# Substitutions in a helical minibinder against GlmU

The site considered here, on the bifunctional protein GlmU from Bacteroidales, poses a problem of nonpolar fit. The target's Phe6, Phe7, Ile10, Trp13, Leu14 and His17 form a helical face, flanked by the N-terminal Met1 and Pro2 on one side and by Ile19, Pro20 and Leu22 on the other. A binder must cover these largely oily side chains without stranding polar groups among them.

Target sequence: MPNAIFFYRIQRWLYLHHIPFLPKLIQLLIFLIYNTKITADSKIGKGSYFVCKGISTVLIPGTEIGENCVLGLRFSTVRKFPYKNVPKIGNNVFIGPNVVICGPVEIGDNCIVAANSFVDKSLRGGVIVAGSPAKIIGYTKDLNYNISSNQKDLDGIAPYLQPKE

Starting binder, 82 residues: SHREHRIMARLQKLLMVAIILAVATADFNERLGASSSIVRRLARAYRRNVRKAIRHLRRNGYHKLARSLRKFARELLADALN

This is the structural model for those sequences.
């Protein structure tokens, strides 16, 4: 089964060239195959992809996502009443599973959003956030690894997290 | 218009072949992990349909759309095979 991004790229190209009917047909196919809602007016940059092929993802219309993002399982964007603007996500952002990004917020480049986080405030670039509501818990510059690289240099990372004493 | 209807039909056929290719490639990679003659035949059919669609657009004066389709079709083929 191809990644949902493959169908989105077709949907977007048709939409940008004002081809009637086909963008909505592709939207229906994405929904039927993946149980996922992505409209053609969504902007998703090159190199970005959905984890787990993109099943169970809902993006509010007009959502913007930059380049080279990792979009976690069950990721969603939502509107926050009464605001008209929708979420805008930068480049090289890692979105963990079950993340909700709510309202007219901008997420800067090179951020990590931990699993199960609820983001309702804009984030500057280079932050690591977690929780509901999300709070800054660290900075990507302080990591001893790069989230976008294949790495042999993870040898210093413990193989399992230690139990809490 | 009649001309727009013919262009729509060409695009629909091209996209159907692209989707079939992507599904066939995904199923093959999950089951066998190697290329098959079916995937190669579909890739050739895809390329034929791209050439036909671009030629049709150029004959009918849609030069900007033809250039955009050529770039998009190349990128889509790479995505479909991966």

None of these binders has been made or assayed; all structures and binding effects are computed. Each round modifies the working design, the best so far, and is compared with it. Substituted residues always belong to the binder.

## Helix 3 along the aromatic face

Round 1 makes Phe72→Tyr + Leu76→Ile. Phe72 rests on the target's Arg9, Ile10 and Trp13, and Leu76 on its Phe6 and Ile10. The predicted effect is strongly negative, and no reliable complex emerges. A buried hydroxyl or an awkward branch near the backbone could be responsible, but the two cannot be separated.

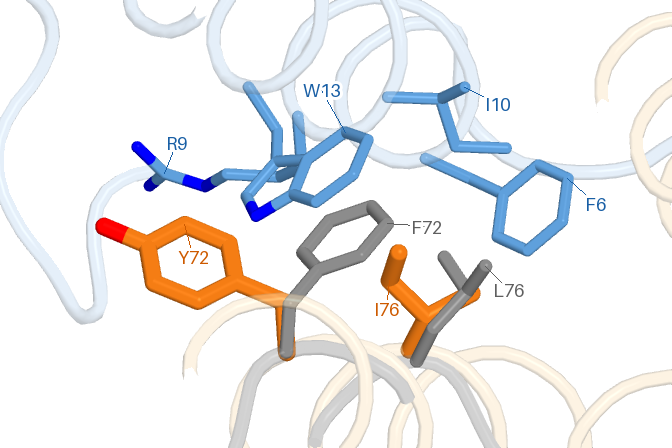
Phe72→Tyr + Leu76→Ile beside target Phe6, Arg9, Ile10 and Trp13, with old side chains gray, new ones orange and target residues blue. In every panel, a dashed line is a polar contact in that particular model; the text goes by what most predictions agree on, which may be fewer bonds.

Round 2 tests Leu76→Phe at the same contact with target Phe6 and Ile10. Predicted binding is reduced. The ring reaches both partners, but binder Ala22 and Ala80 lose touch with Phe6 while Asp79 meets it, suggesting that the extra bulk disturbs neighboring packing.

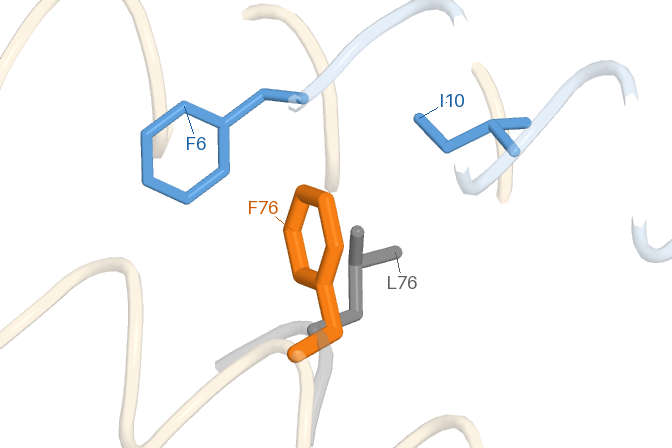
Leu76→Phe with target Phe6 and Ile10.

Round 3 introduces Ser68→Ile. The serine hydrogen-bonds to target Trp13 and His17 and lies against the latter. The modelled interface deteriorates sharply, leaving no dependable binding geometry. Isoleucine cannot make those bonds and probably crowds both rings.

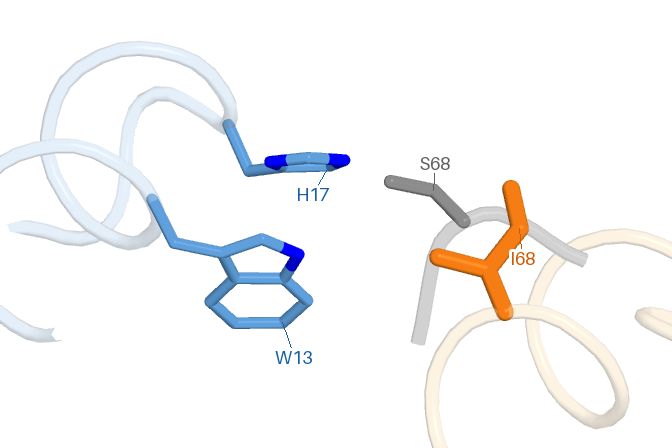
Ser68→Ile with target Trp13 and His17.

Round 4, Ser68→Ala + Leu69→Ala, trims that serine together with a leucine lying on target Trp13. The variant comes out far behind in the prediction and cannot be placed with confidence. Losing the hydroxyl, the nonpolar cover or both may explain this.

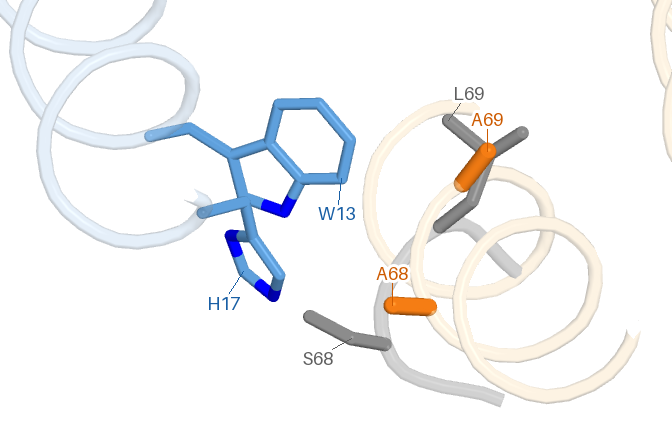
Ser68→Ala + Leu69→Ala with target Trp13 and His17.

In round 5, Leu69→His alone alters the contact with target Trp13. It is predicted to impair binding severely, again without a credible pose. A flat, polar imidazole is presumably a poor stand-in for leucine against the indole.

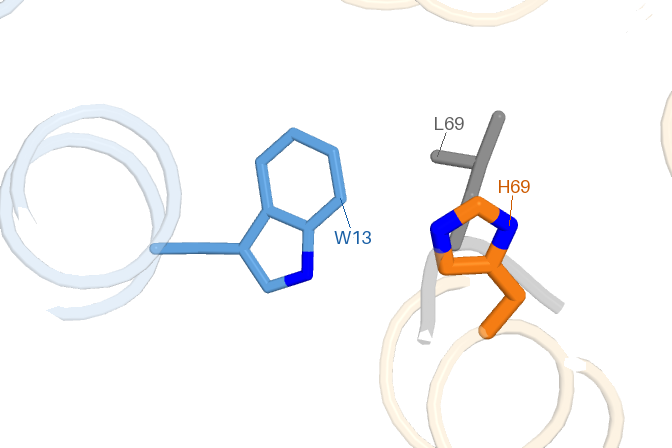
Leu69→His with target Trp13.

## The target's N-terminal end

Round 6, Glu30→Ala, removes a helix 1 side chain that hydrogen-bonds to the backbone of target Met1. Predicted binding is essentially unchanged, and glutamate stays. Alanine makes no lasting contact, so this peripheral bond seems to contribute little.

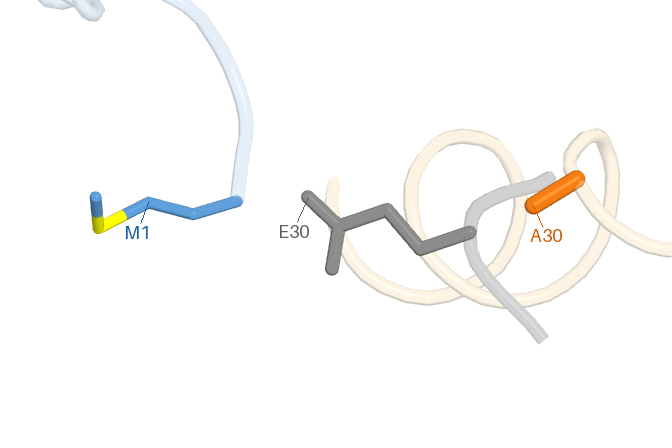
Glu30→Ala with target Met1.

Round 7 makes Ala80→Val near the end of helix 3, where alanine touches target Phe6. The predicted effect is positive, and this becomes the working design. Valine keeps the contact, probably covering more of the ring. Elsewhere, binder Leu15 trades target Leu14 for Ile26, and binder Glu30 gains a salt bridge to target Lys53.

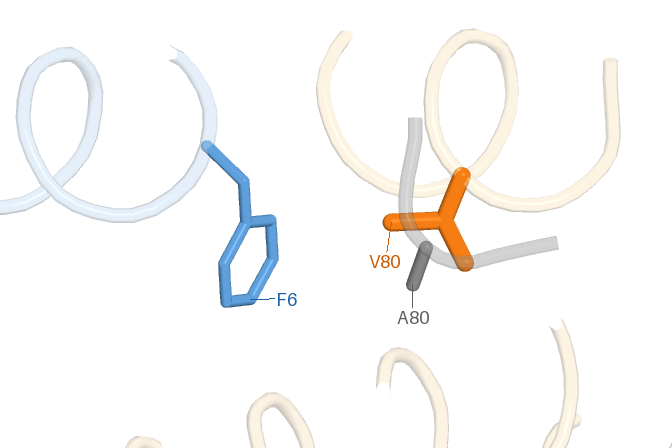
Ala80→Val with target Phe6.

## Helix 1 and the target loops

Round 8 combines Met8→Arg + Ala26→Glu. Met8 lies across target Ile19, Pro20 and Leu22, and Ala26 against target Met1 and Pro2. The pair is predicted to impair binding. Glu26 keeps its neighbors and forms a salt bridge with target Lys53, whereas Arg8 only grazes Pro20 and Leu22. Lost nonpolar packing may outweigh the new charge pair, though neither substitution is tested alone.

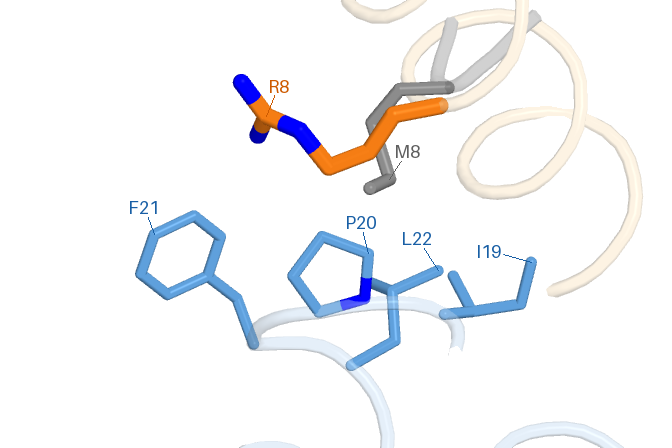
Met8→Arg with target Ile19, Pro20, Phe21 and Leu22.

Round 9 applies Ile19→Arg to the binder's own Ile19, which sits against target Phe7. Predicted binding is greatly reduced, and the pose becomes uncertain. Burying a charge among nonpolar side chains is the likely cost.

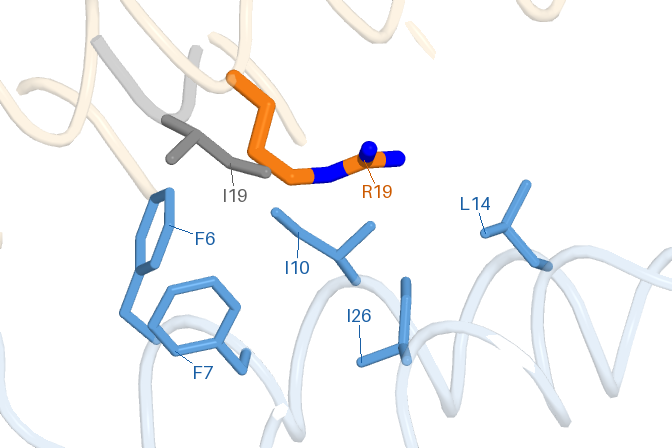
Ile19→Arg, overlaid on the earlier design's pose, with target Phe6, Phe7, Ile10, Leu14 and Ile26.

Round 10 pairs Met8→Ala + Glu75→Trp. Met8 covers target Ile19, Pro20 and Leu22, while Glu75 in helix 3 forms a salt bridge with target Lys46. The predicted effect is heavily negative, with no trustworthy complex. Alanine is probably too short to span the loop and tryptophan cannot pair charges, so either could be at fault.

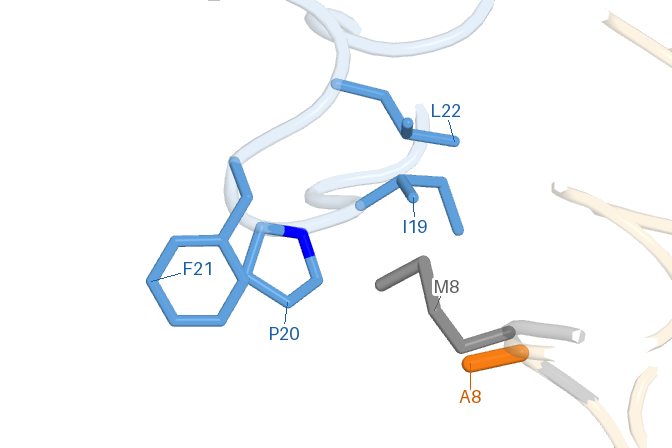
Met8→Ala, overlaid on the earlier design's pose, with target Ile19, Pro20, Phe21 and Leu22.

## The periphery of the interface

Round 11 makes Val39→Thr + Lys71→Arg, in helices 2 and 3, where neither original residue contacts the target consistently. The modelled interface improves greatly, and both substitutions enter the working design. The new side chains also lack stable target contacts, but the binder shifts. Its Gln12 now lies on target Pro20 and hydrogen-bonds to that residue's backbone, and its Leu15 moves from target Ile10 to Ile19. Binder Met8 and Leu11 release target Leu22 and Ile19, respectively. The effect is presumably indirect; the contacts do not reveal how it arises or which substitution matters.

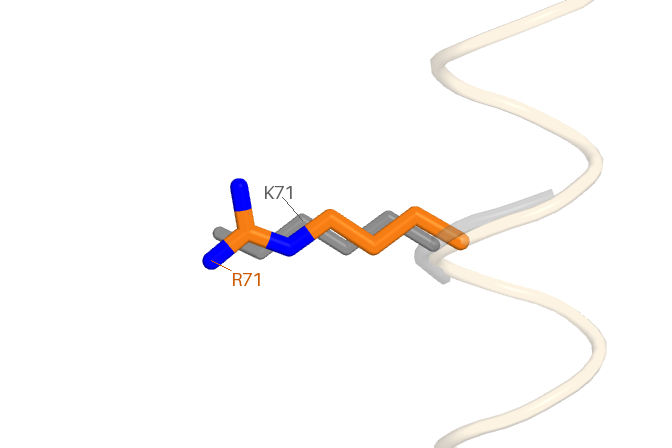
Lys71→Arg, with no target residue near enough to be drawn.

Round 12 tries Gln12→Ile + Asp27→Glu in helix 1. Gln12 touches target Pro20 and Leu22 and bonds to the Pro20 backbone; Asp27 bonds to the backbone of target Met1. Predicted binding is about the same, so neither is adopted. Ile12 keeps the packing without the hydrogen bond, Glu27 keeps its bond and also leans on Met1, and binder Met16 reaches Leu22. Added nonpolar contact may offset the lost bond.

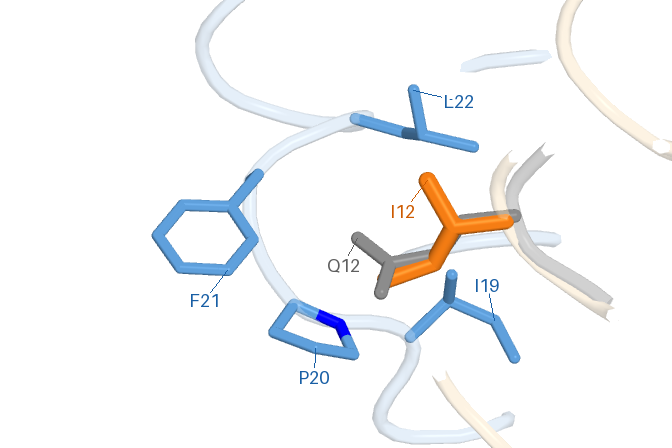
Gln12→Ile with target Ile19, Pro20, Phe21 and Leu22.

## Around the target's Ile10 and Trp13

Round 13 returns to the ring lying on target Arg9, Ile10 and Trp13 with Phe72→Ile. Predicted binding is markedly reduced. Isoleucine meets the same residues, yet binder Met8, Gln12 and Leu15 lose interactions with the target's Ile19–Pro20 loop, and new contacts elsewhere do not compensate. A broad, flat ring probably fills this spot better and helps seat the whole binder.

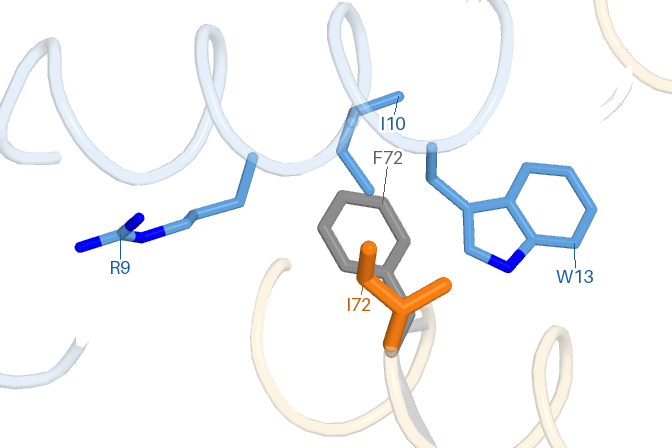
Phe72→Ile with target Arg9, Ile10 and Trp13, the old binder overlaid on the new pose.

Round 14, Leu69→Phe + Phe72→Val, changes two residues that share target Trp13, the second also touching Arg9 and Ile10. The modelled interface deteriorates badly and yields no convincing pose. A ring at 69 apparently cannot replace the one at 72, although its own effect is unresolved.

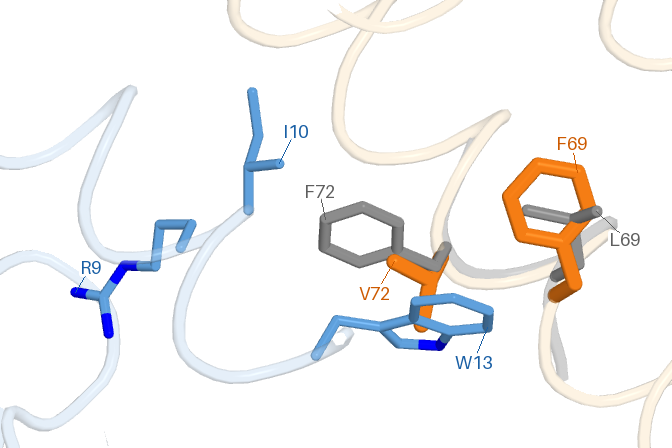
Leu69→Phe + Phe72→Val, overlaid on the earlier design's pose, with target Arg9, Ile10 and Trp13.

Round 15 makes Leu15→Phe, where leucine now rests on target Ile19 and Leu22. The variant comes out behind in the prediction. The ring settles instead on target Ile10, Trp13 and Leu14, the binder shifts, and its Gln12 loses hold of target Pro20 and Leu22. The larger side chain seems to find room at the expense of the loop contacts.

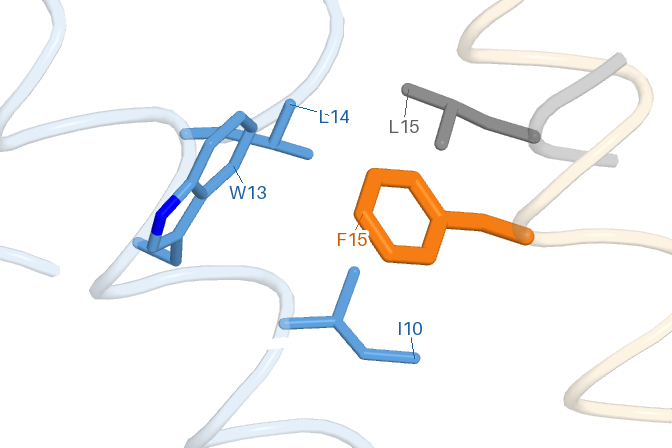
Leu15→Phe with target Ile10, Trp13 and Leu14, the old binder overlaid on the new pose.

## The rim near Met1 and Lys53

Round 16 tests Glu30→Leu, replacing a hydrogen bond to the target's Met1 backbone and a salt bridge to its Lys53. The predicted effect is neutral, and glutamate is retained. Leucine nestles against Met1 and Pro2 instead. Together with the alanine result, this suggests that the position is permissive.

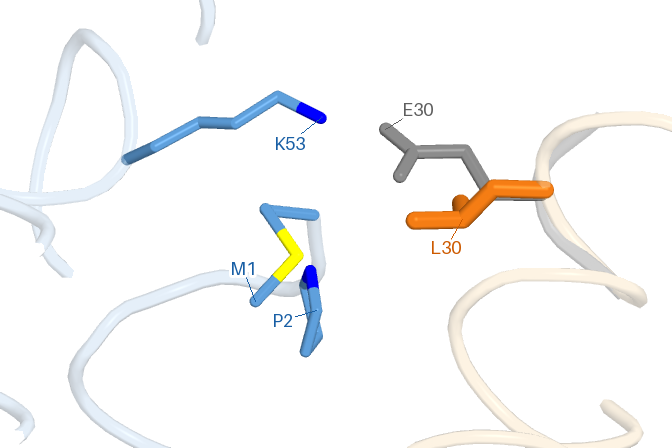
Glu30→Leu with target Met1, Pro2 and Lys53.

## What the site favors

The best design overall is that of round 11, carrying Val39→Thr + Lys71→Arg + Ala80→Val. It comes out far ahead of the starting binder in the prediction, with a confidently modelled interface.

Final binder: SHREHRIMARLQKLLMVAIILAVATADFNERLGASSSITRRLARAYRRNVRKAIRHLRRNGYHKLARSLRRFARELLADVLN

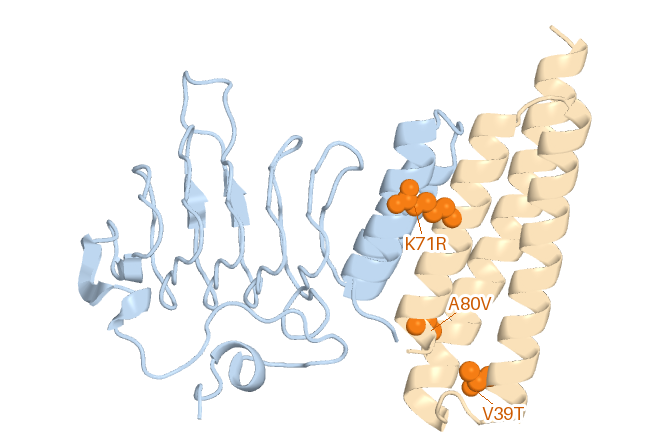
The final complex, with the target pale blue, the binder pale orange and side chains that differ from the start as orange spheres.

The predictions favor a closely fitted helix 3: a small hydrogen-bonding serine at 68 for target Trp13 and His17, leucine at 69 against Trp13, phenylalanine at 72 across Arg9, Ile10 and Trp13, and leucine at 76 and valine at 80 over Phe6. In helix 1, they favor aliphatic side chains at 15 and 19 and, on evidence from paired substitutions only, methionine at 8 over the target's Ile19 and Pro20. Thr39 and Arg71 are favored as a pair despite making no stable target contact. Position 30 tolerates charged, small or nonpolar residues, and 12 and 27 accept at least one joint change.

The predictions argue against charge at binder position 19, histidine at 69, a bulky nonpolar group at 68, loss of the ring at 72, and enlarging the leucines at 15 or 76 to phenylalanine.